Mutating a nanobody against a helix-turn-helix regulator

The nanobody covered a patch of helices and short adjoining loops on a helix-turn-helix transcriptional regulator from Paracoccus pantotrophus. This surface offered leucine side chains, a few charged groups and exposed backbone.

Target sequence: MKLRAIRESKGLSQAQLGELIGKDQATVQRAETMHKSAKLETYIACADALGVELSDIFTESRSDEEALLVIAYRSASSAARSRVLANLSEAEALPTEDDSRAKKADKGLGG

Starting nanobody: DVQLVESGGGLVQPGGSLRLSCAASESVFSFKSIAWYRQGPGEQRELVAVITRSGSTSYADSVKGRFTISRDNAKNMVYLLMSNLRPEDTAVYYCNRIMNDPWGQGTQVTVSS

Computed backbone of the complex, before any changes:
Amino acid sequence: MKLRAIRESKGLSQAQLGELIGKDQATVQRAETMHKSAKLETYIACADALGVELSDIFTESRSDEEALLVIAYRSASSAARSRVLANLSEAEALPTEDDSRAKKADKGLGG
Amino acid sequence: DVQLVESGGGLVQPGGSLRLSCAASESVFSFKSIAWYRQGPGEQRELVAVITRSGSTSYADSVKGRFTISRDNAKNMVYLLMSNLRPEDTAVYYCNRIMNDPWGQGTQVTVSS
């Protein structure tokens, strides 16, 4: 995982990157540590804001990258699959879409 | 290589305003984030402002409330509107796809005390 190194090399704080992607500093911290709650959309937004490809974030370790690719693909919603893979090693199991759908439906009613 | 050209610098009095322009040869601005950096005499280059493809912005604390970054994707332009300029803002200003490009010539801003 290279998100932190890339961000630091470009001179942005976690708070600044959060501002750019519409999230807080804690969300960026969770993405940088590959926390299991980090979403594919967050990694895509970070890559866009930093002017790099999503693959640039995940190429440092082949074994971690391969595990993330498989887990993230199998766990991803249909929308996320079109972008290919972001969560390394800590991604949810295969039925995550059904569980997430129930929670997201509640939040969707608020928006 | 993307060719980014800075312009609009000059000599200005403290409290004055200036608008810098960043032009690209192609529609590259609609694709990626663009940033302004500056380098004062004897200093390291520092990030000043960033604008994303979607228009989200972030600023260095030293320029918040005084500088505004904006983009015009139709013209392949990014701007930095600098207001309430101070002598400390004296620097060569560069635009860049967040250190993804070679540095250009830059544009000199001089704020006379």
């Amino acid at each position: 995982m290279k998100l932190r190194a890339i961000r630091e090399s470009k001179g942005l704080s976690q708070a600044q990157l959060g501002e750019l992607i519409g999230k807080d500093q804690a969300t960026v911290q969770r993405a940088e540590t590959m926390h299991k709650s980090a979403k594919l959309e967050t990694y895509i937004a970070c890559a866009d804001a930093l002017g790099v490809e999503l693959s640039d974030i995940f190429t440092e370790s082949r074994s971690d990258e391969e595990a993330l690719l498989v887990i993230a693909y199998r766990s991803a919603s249909s929308a996320a699959r079109s972008r290919v893979l972001a969560n390394l090693s800590e991604a949810e199991a295969l039925p995550t879409e059904d569980d997430s759908r129930a929670k997201k439906a509640d939040k969707g009613l608020g928006g | 290589d993307v060719q980014l050209v800075e312009s609009g610098g000059g000599l200005v009095q403290p409290g004055g305003s200036l608008r810098l322009s960043c032009a690209a040869s192609e529609s590259v601005f609609s694709f990626k984030s663009i940033a302004w950096y500056r380098q004062g005499p004897g200093e390291q280059r520092e990030l000043v402002a960033v604008i994303t493809r979607s228009g989200s912005t972030s600023y260095a604390d030293s320029v918040k409330g005084r500088f505004t970054i904006s983009r015009d994707n139709a013209k392949n332009m990014v701007y930095l509107l600098m207001s309430n300029l101070r002598p400390e803002d004296t620097a060569v200003y560069y635009c860049n796809r967040i250190m993804n490009d070679p540095w250009g010539q830059g544009t000199q801003v001089t704020v006379s005390s």

Residues were numbered sequentially along each chain, without an antibody numbering scheme. In the starting complex, the nanobody's CDR2 loop lay against target Leu20 and hydrogen-bonded to target Glu19. CDR1 reached the target's Asp48 to Glu53 stretch, CDR3 met target Lys10 and Leu50, and framework residues Tyr37 and Leu47 contacted target Lys10 and Leu12, respectively.

All structures were predicted, and each effect came from comparing modelled interfaces, with nothing measured. Every mutant was made from, and judged against, the best design so far, called the baseline.

The mutation I98L, in CDR3, gave a large predicted gain. Like isoleucine, Leu98 rested against target Lys10 and Leu50 and hydrogen-bonded to Lys10 through its backbone. Elsewhere, nanobody Ser58 gained contact with target Gln16 and nanobody Lys64 formed a salt bridge with target Glu19, while nanobody Ser33 lost its bond to the target's Asp48 backbone. Moving the side-chain branch one carbon outward may have let the nanobody settle better, although the unchanged local partners did not explain so large an effect. This mutant became the baseline.

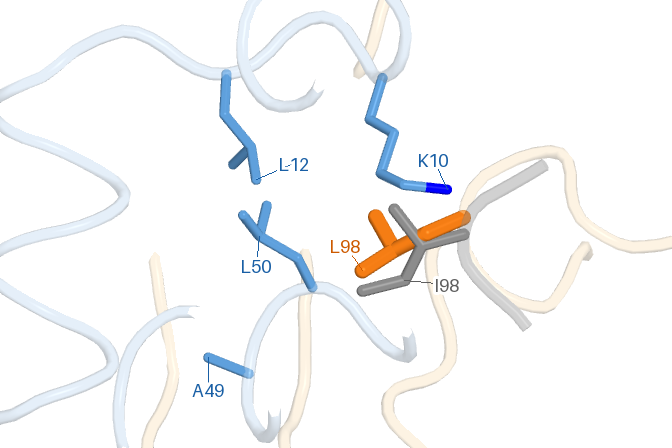
I98L, with the old side chain in gray, the new one in orange, and target Lys10, Leu12, Ala49 and Leu50 in blue. Throughout, dashed lines are the polar contacts of just the one model drawn; the text counts only contacts that most of the models share.

With S58M in CDR2 and M99Q in CDR3, predicted affinity was lower. Met58 still touched target Gln16, Glu19 and Leu20, but lacked the hydroxyl that had bonded to Glu19, and neighboring Tyr59 lost its backbone bond to target Gln16. Gln99 traded methionine's contact with target Lys10 for a hydrogen bond to the target's Ser9 backbone. Neither mutation was kept.

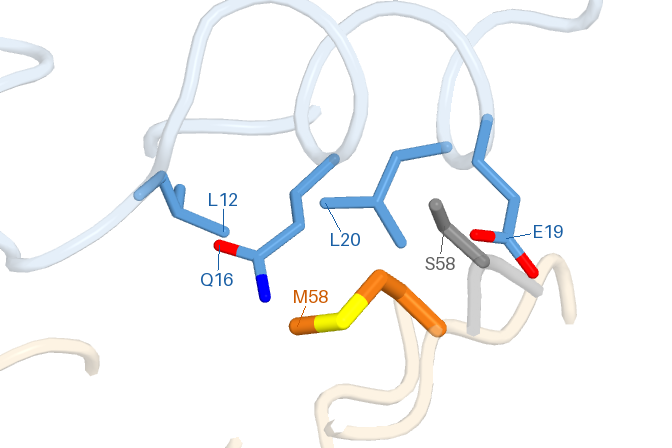
S58M beside target Leu12, Gln16, Glu19 and Leu20.

Combining R53K in CDR2 with L98E caused a large predicted loss, and the nanobody could no longer be placed reliably. In the baseline, Arg53 formed a salt bridge with target Asp48. Lysine kept the charge but had less reach, while glutamate put a charge where leucine had met target Leu50. Either could have been responsible.

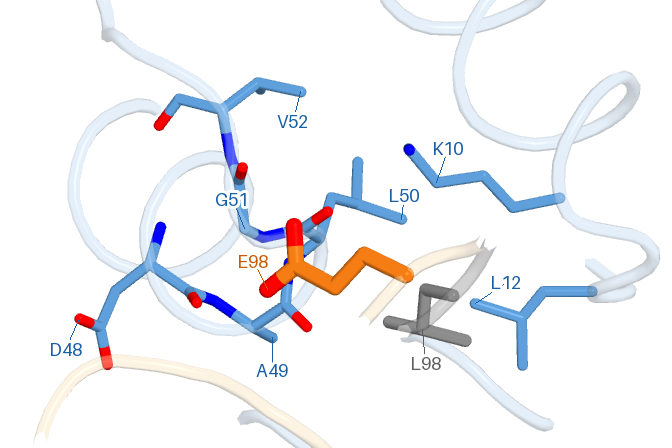
L98E laid onto the baseline pose, near target Lys10, Leu12 and Leu50.

S58M alone lowered predicted affinity sharply and left no dependable model of the complex. The small, polar Ser58 had fitted against target Gln16 and Leu20 while bonding to Glu19, a combination that methionine probably could not reproduce. The milder loss in the earlier double mutant suggested that Gln99 had partly compensated.

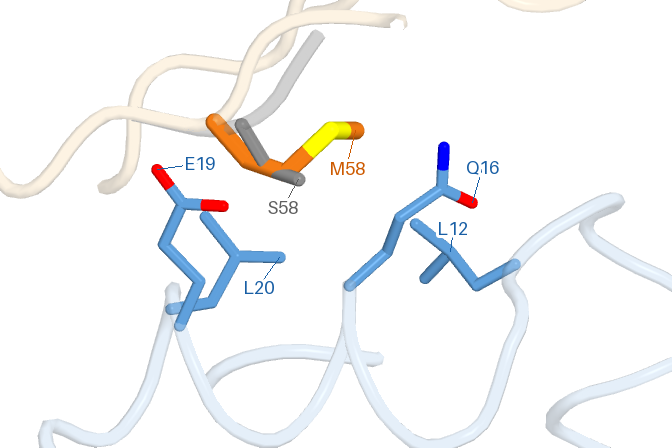
S58M among target Leu12, Gln16, Glu19 and Leu20.

The pair S58H and N100D also brought a large predicted loss, with no clear binding position. Histidine could form hydrogen bonds, but its ring may have been too bulky beside target Glu19. In CDR3, Asn100 had bonded to target Lys10, and aspartate might have suited that positive partner, but its own effect could not be separated.

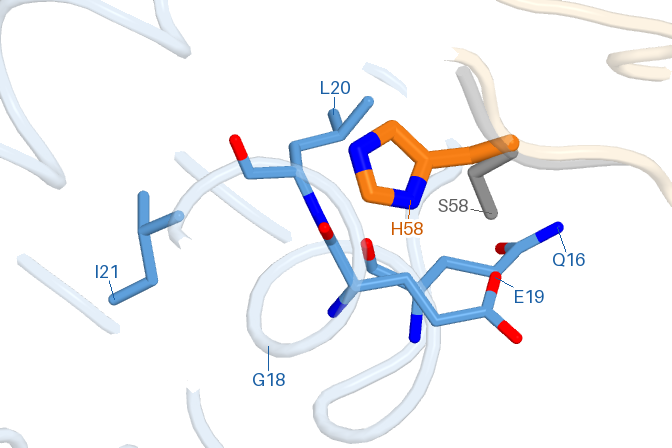
S58H superimposed on the baseline pose, near target Gln16, Glu19 and Leu20.

Predicted affinity fell steeply for S33M, in CDR1, together with R53N. The placement of this mutant was uncertain. Ser33 had hydrogen-bonded to the backbone of target Ala49, which a methionine side chain was poorly equipped to do, and the short, neutral Asn53 could not form a salt bridge with target Asp48.

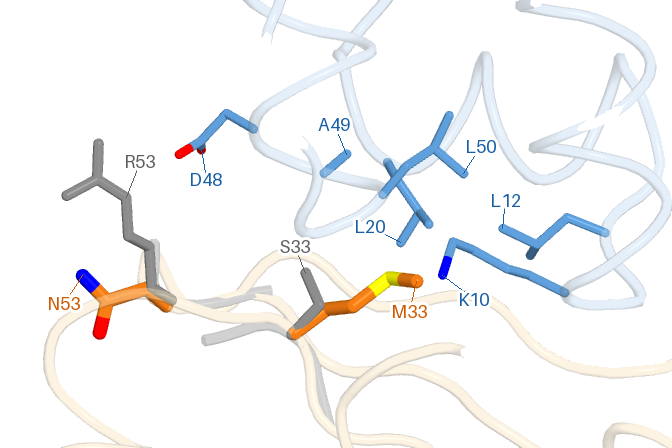
S33M and R53N laid onto the baseline pose, near target Asp48, Ala49 and Leu50.

S33D with R53M produced a large predicted loss as well, again without a trustworthy structure. The pair removed a positive charge and added a negative one near target Asp48. Repulsion was plausible, as was the loss of serine's hydroxyl as a donor to the target backbone.

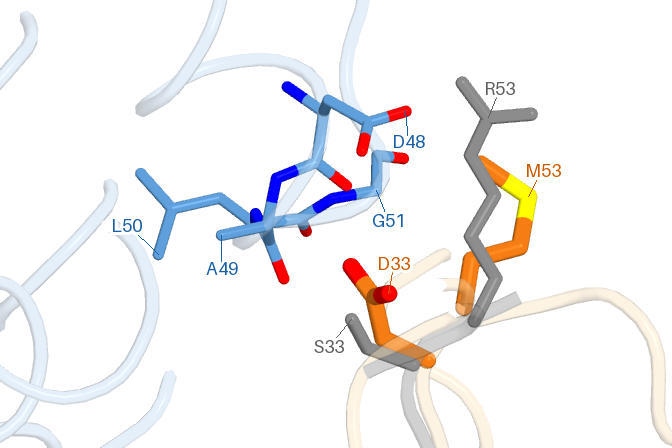
S33D and R53M overlaid on the baseline pose, with target Asp48, Ala49, Leu50 and Gly51.

For R53H plus L98S, predicted affinity was much lower, and no convincing complex emerged. Histidine, shorter than arginine and mostly uncharged, was an unlikely partner for target Asp48. Serine offered little of the nonpolar surface that Leu98 had presented to target Leu50 and the hydrocarbon stem of Lys10.

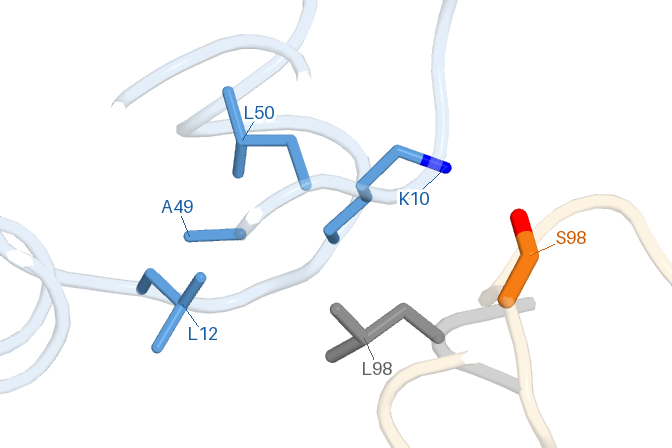
L98S set in the baseline pose, near target Lys10, Leu12, Ala49 and Leu50.

A large predicted loss followed S33R with N100Q, leaving the nanobody's position unresolved. Arginine may have been too long for a site where serine had closely approached the target's Ala49 backbone. Glutamine preserved the amide that had bonded to target Lys10, but moved it one carbon farther out.

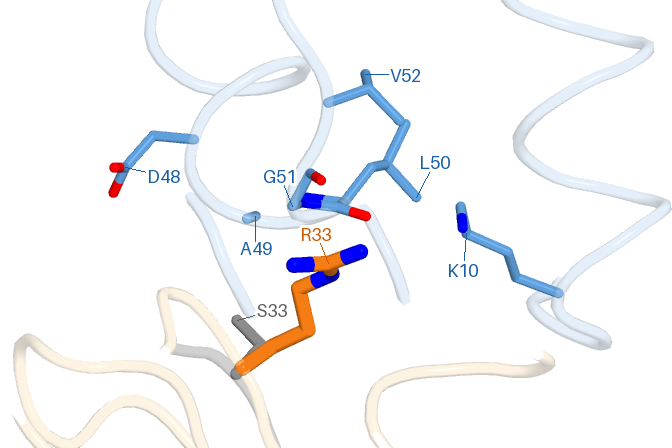
S33R placed on the baseline pose, near target Lys10, Asp48, Ala49 and Leu50.

The mutant carrying S33T and N100F had lower predicted affinity. Thr33 kept a hydroxyl and the bond to the target's Ala49 backbone. Phe100 lay against target Lys10, Ile71, Ala72 and Ser75, but gave up the hydrogen bond to Lys10, and nanobody Tyr37 lost its bond to that residue's backbone. The added nonpolar contact apparently did not make up for these polar ones, though threonine's extra methyl group could also have contributed.

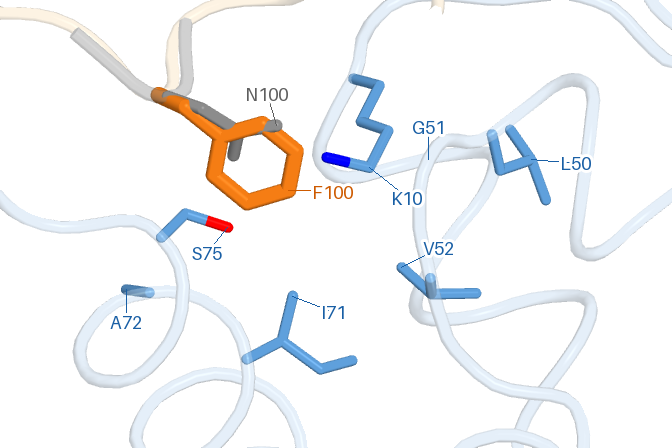
N100F, with the old nanobody laid onto the new pose, near target Lys10, Ile71, Ala72 and Ser75.

R53G with L98P reduced predicted affinity greatly, and the model offered no reliable arrangement. Glycine removed the side chain that had paired with target Asp48. Proline, which constrains the backbone and lacks an amide hydrogen, may have disrupted the backbone bond from position 98 to target Lys10. The I98L design remained the baseline.

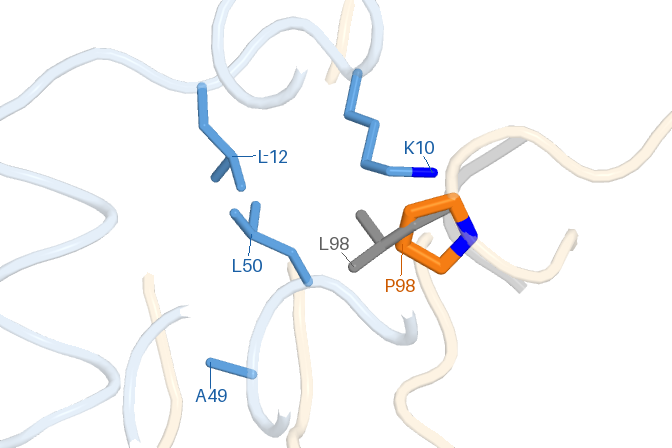
L98P laid onto the baseline pose, beside target Lys10, Leu12, Ala49 and Leu50.

Introducing S56K in CDR2 along with M99Q gave a predicted gain. Ser56 had touched only target Leu20, whereas the longer lysine extended to Ile21 and Gly22, where the helix gave way to a loop. Gln99 only grazed target Lys10, against which methionine had rested. The broader CDR2 contact was a plausible cause, but the two effects were not separated. Both mutations entered the baseline.

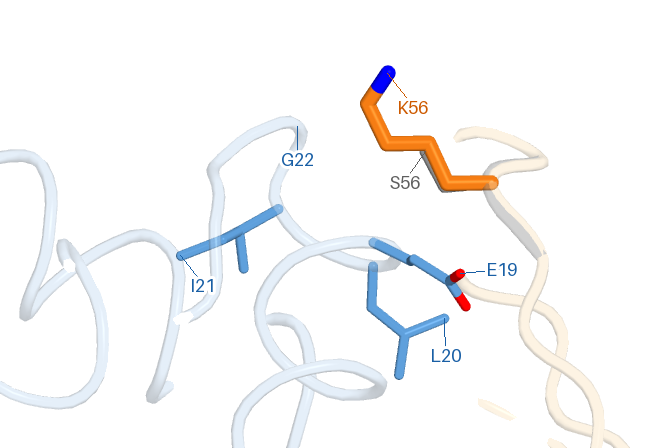
S56K, with the old nanobody laid onto the new pose, beside target Glu19, Leu20, Ile21 and Gly22.

K56G resulted in a predicted loss. Without a side chain, position 56 scarcely reached target Leu20 and no longer met Ile21 or Gly22, and nanobody Ser58 lost its close fit against target Glu19. This supported the inference that lysine's length was useful for covering the end of the helix, so Lys56 stayed.

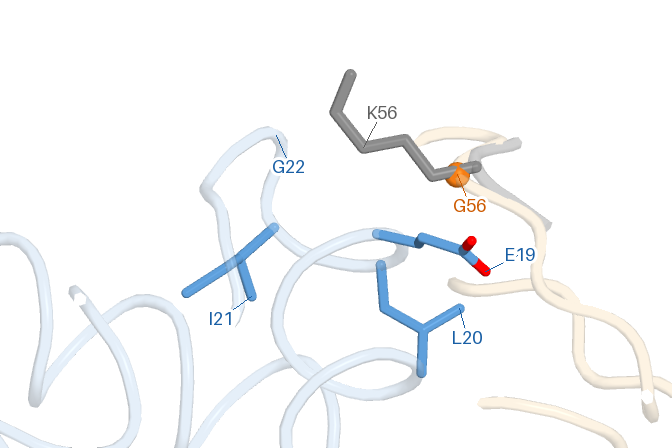
K56G next to target Glu19, Leu20, Ile21 and Gly22.

Y59I, in CDR2, left predicted affinity essentially unchanged. Tyr59 had bonded to target Gln16 through its backbone, while Ile59 made only marginal contact with target Gln16 and Glu19. Neither the aromatic ring nor that bond appeared essential. The baseline kept tyrosine.

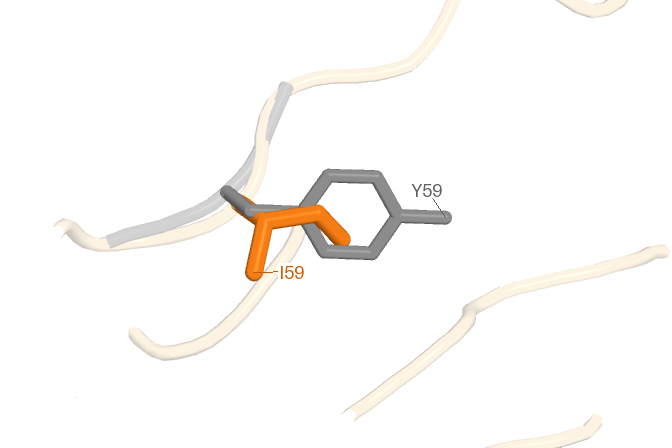
Y59I, with no target residue close enough to be drawn.

With S58K, predicted affinity dropped sharply and the complex could not be modelled with confidence. A lysine near target Glu19 might have formed a salt bridge, but serine had already bonded to that glutamate while sitting snugly against target Gln16 and Leu20. Size probably mattered more here than complementary charge.

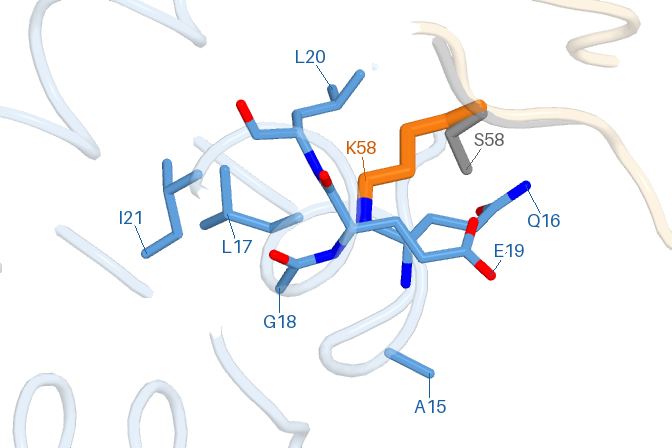
S58K superimposed on the baseline pose, among target Gln16, Glu19, Leu20 and Ile21.

The CDR2 pair T52S and S54L raised predicted affinity. Thr52 had rested on target Leu20, which the smaller serine only brushed, and position 54 had no consistent target contact as either serine or leucine. The contacts therefore did not explain the gain, although a subtle change in loop shape was possible. Both mutations were carried into the baseline.

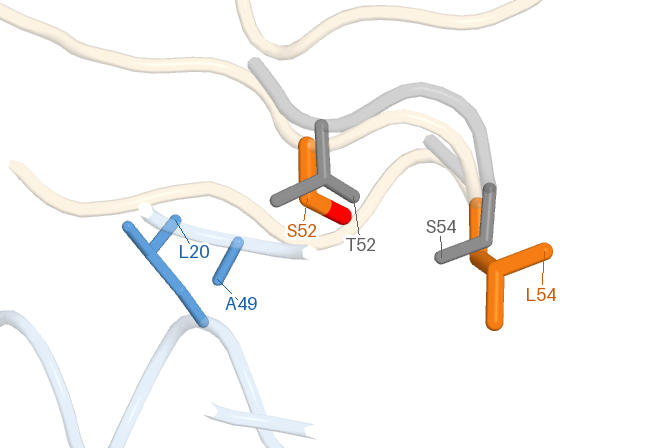
T52S and S54L, with target Leu20 and Ala49.

R53Y combined with S58M led to a large predicted loss and an ill-defined complex. Tyrosine could not replace arginine's charge opposite target Asp48, and methionine removed the hydroxyl that bonded to target Glu19. Because S58M alone had been damaging in an earlier baseline, the loss could not be assigned to Tyr53.

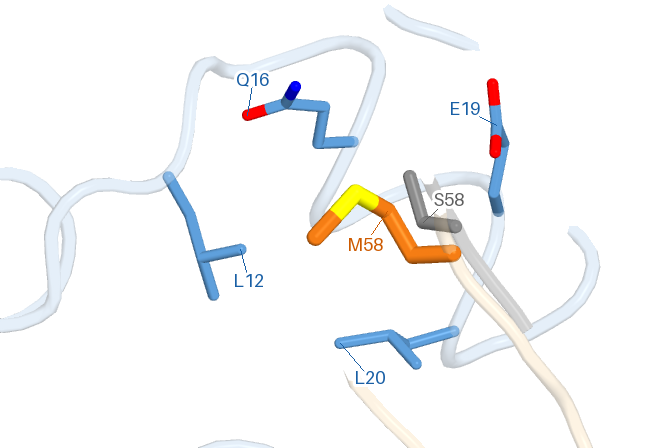
S58M near target Leu12, Gln16, Glu19 and Leu20.

On its own in this baseline, S58M made predicted affinity much lower. Met58 touched target Gln16 and Leu20 but lost both the bond and the close contact with Glu19. Nanobody Lys56 also withdrew from target Ile21 and Gly22, and framework Leu47 from target Gly11. The longer side chain seemed to disturb the fit well beyond its own site.

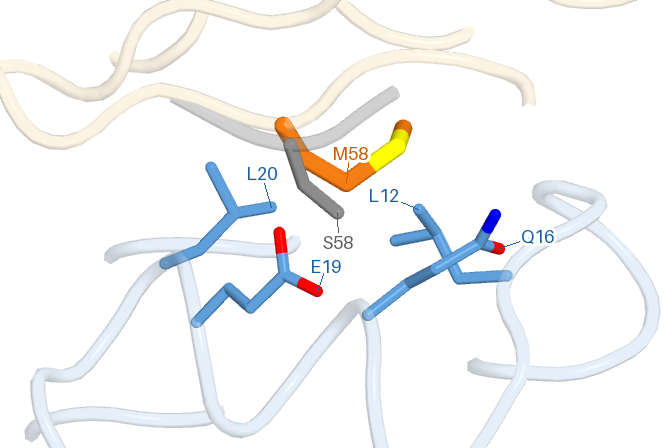
S58M with target Leu12, Gln16, Glu19 and Leu20.

K32Q, in CDR1, together with S58M gave a large predicted loss. Position 32 made no steady target contact in this baseline or in the mutant. Met58 lay against target Gln16, Glu19 and Leu20 without the hydrogen bond, and nanobody Leu47 and Lys56 lost the same contacts as with S58M alone. A salt bridge gained between nanobody Lys64 and target Glu19 did not rescue the design, and the baseline stood.

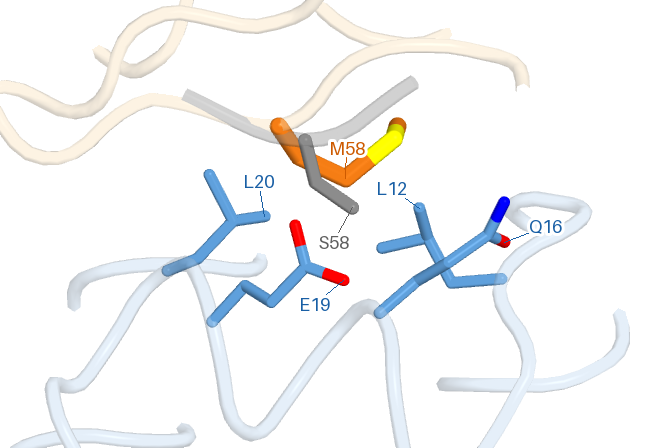
S58M alongside target Leu12, Gln16, Glu19 and Leu20.

The best design thus carried T52S, S54L, S56K, I98L and M99Q. Its predicted affinity was much higher than that of the starting nanobody, and its interface was modelled with moderate confidence.

Final nanobody: DVQLVESGGGLVQPGGSLRLSCAASESVFSFKSIAWYRQGPGEQRELVAVISRLGKTSYADSVKGRFTISRDNAKNMVYLLMSNLRPEDTAVYYCNRLQNDPWGQGTQVTVSS

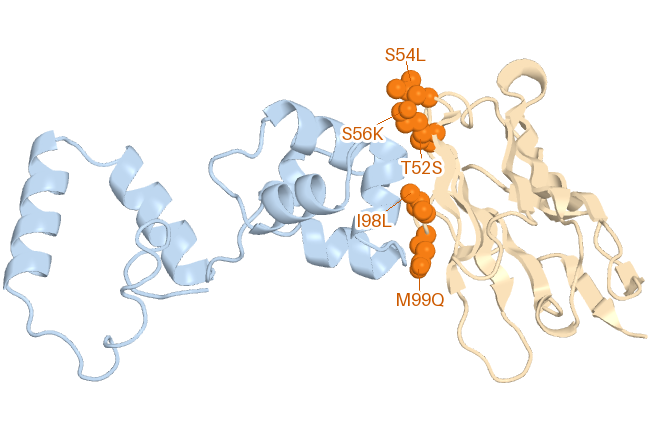
The whole final complex, with the target in pale blue, the nanobody in pale orange, and side chains that differ from the start as orange spheres.

The predictions favored a binder that combined nonpolar cover of the target's leucines with short hydrogen bonds around them. The clearest preferences were at nanobody positions 98 and 58. Leucine was preferred to isoleucine at 98, where it finally met target Lys10, Leu12 and Leu50. Position 58 called for a small side chain with a hydroxyl for target Glu19, since methionine and lysine each lowered predicted affinity unaided. Around target Leu20, nanobody Val50 supplied nonpolar contact, and the long Lys56 did better than glycine, reaching on to target Ile21 and Gly22. Position 59 tolerated isoleucine.

The favored design also held the target backbone, with nanobody Ser33 bonding to Ala49, Tyr37 to Lys10, Gln99 to Ser9 and Asn100 to Gly51. Asn100 bonded to target Lys10 as well, and nanobody Arg53 paired with target Asp48. Every replacement at 33, 53 or 100 accompanied a predicted loss, but always alongside another mutation, so the case for a small hydroxyl, an arginine and a short amide at these positions was suggestive only. The same caution applied to avoiding glutamate, serine or proline at 98. Above all, the predictions favored keeping bulk away from position 58 and preserving the existing hydrogen bonds to target Glu19 and Lys10.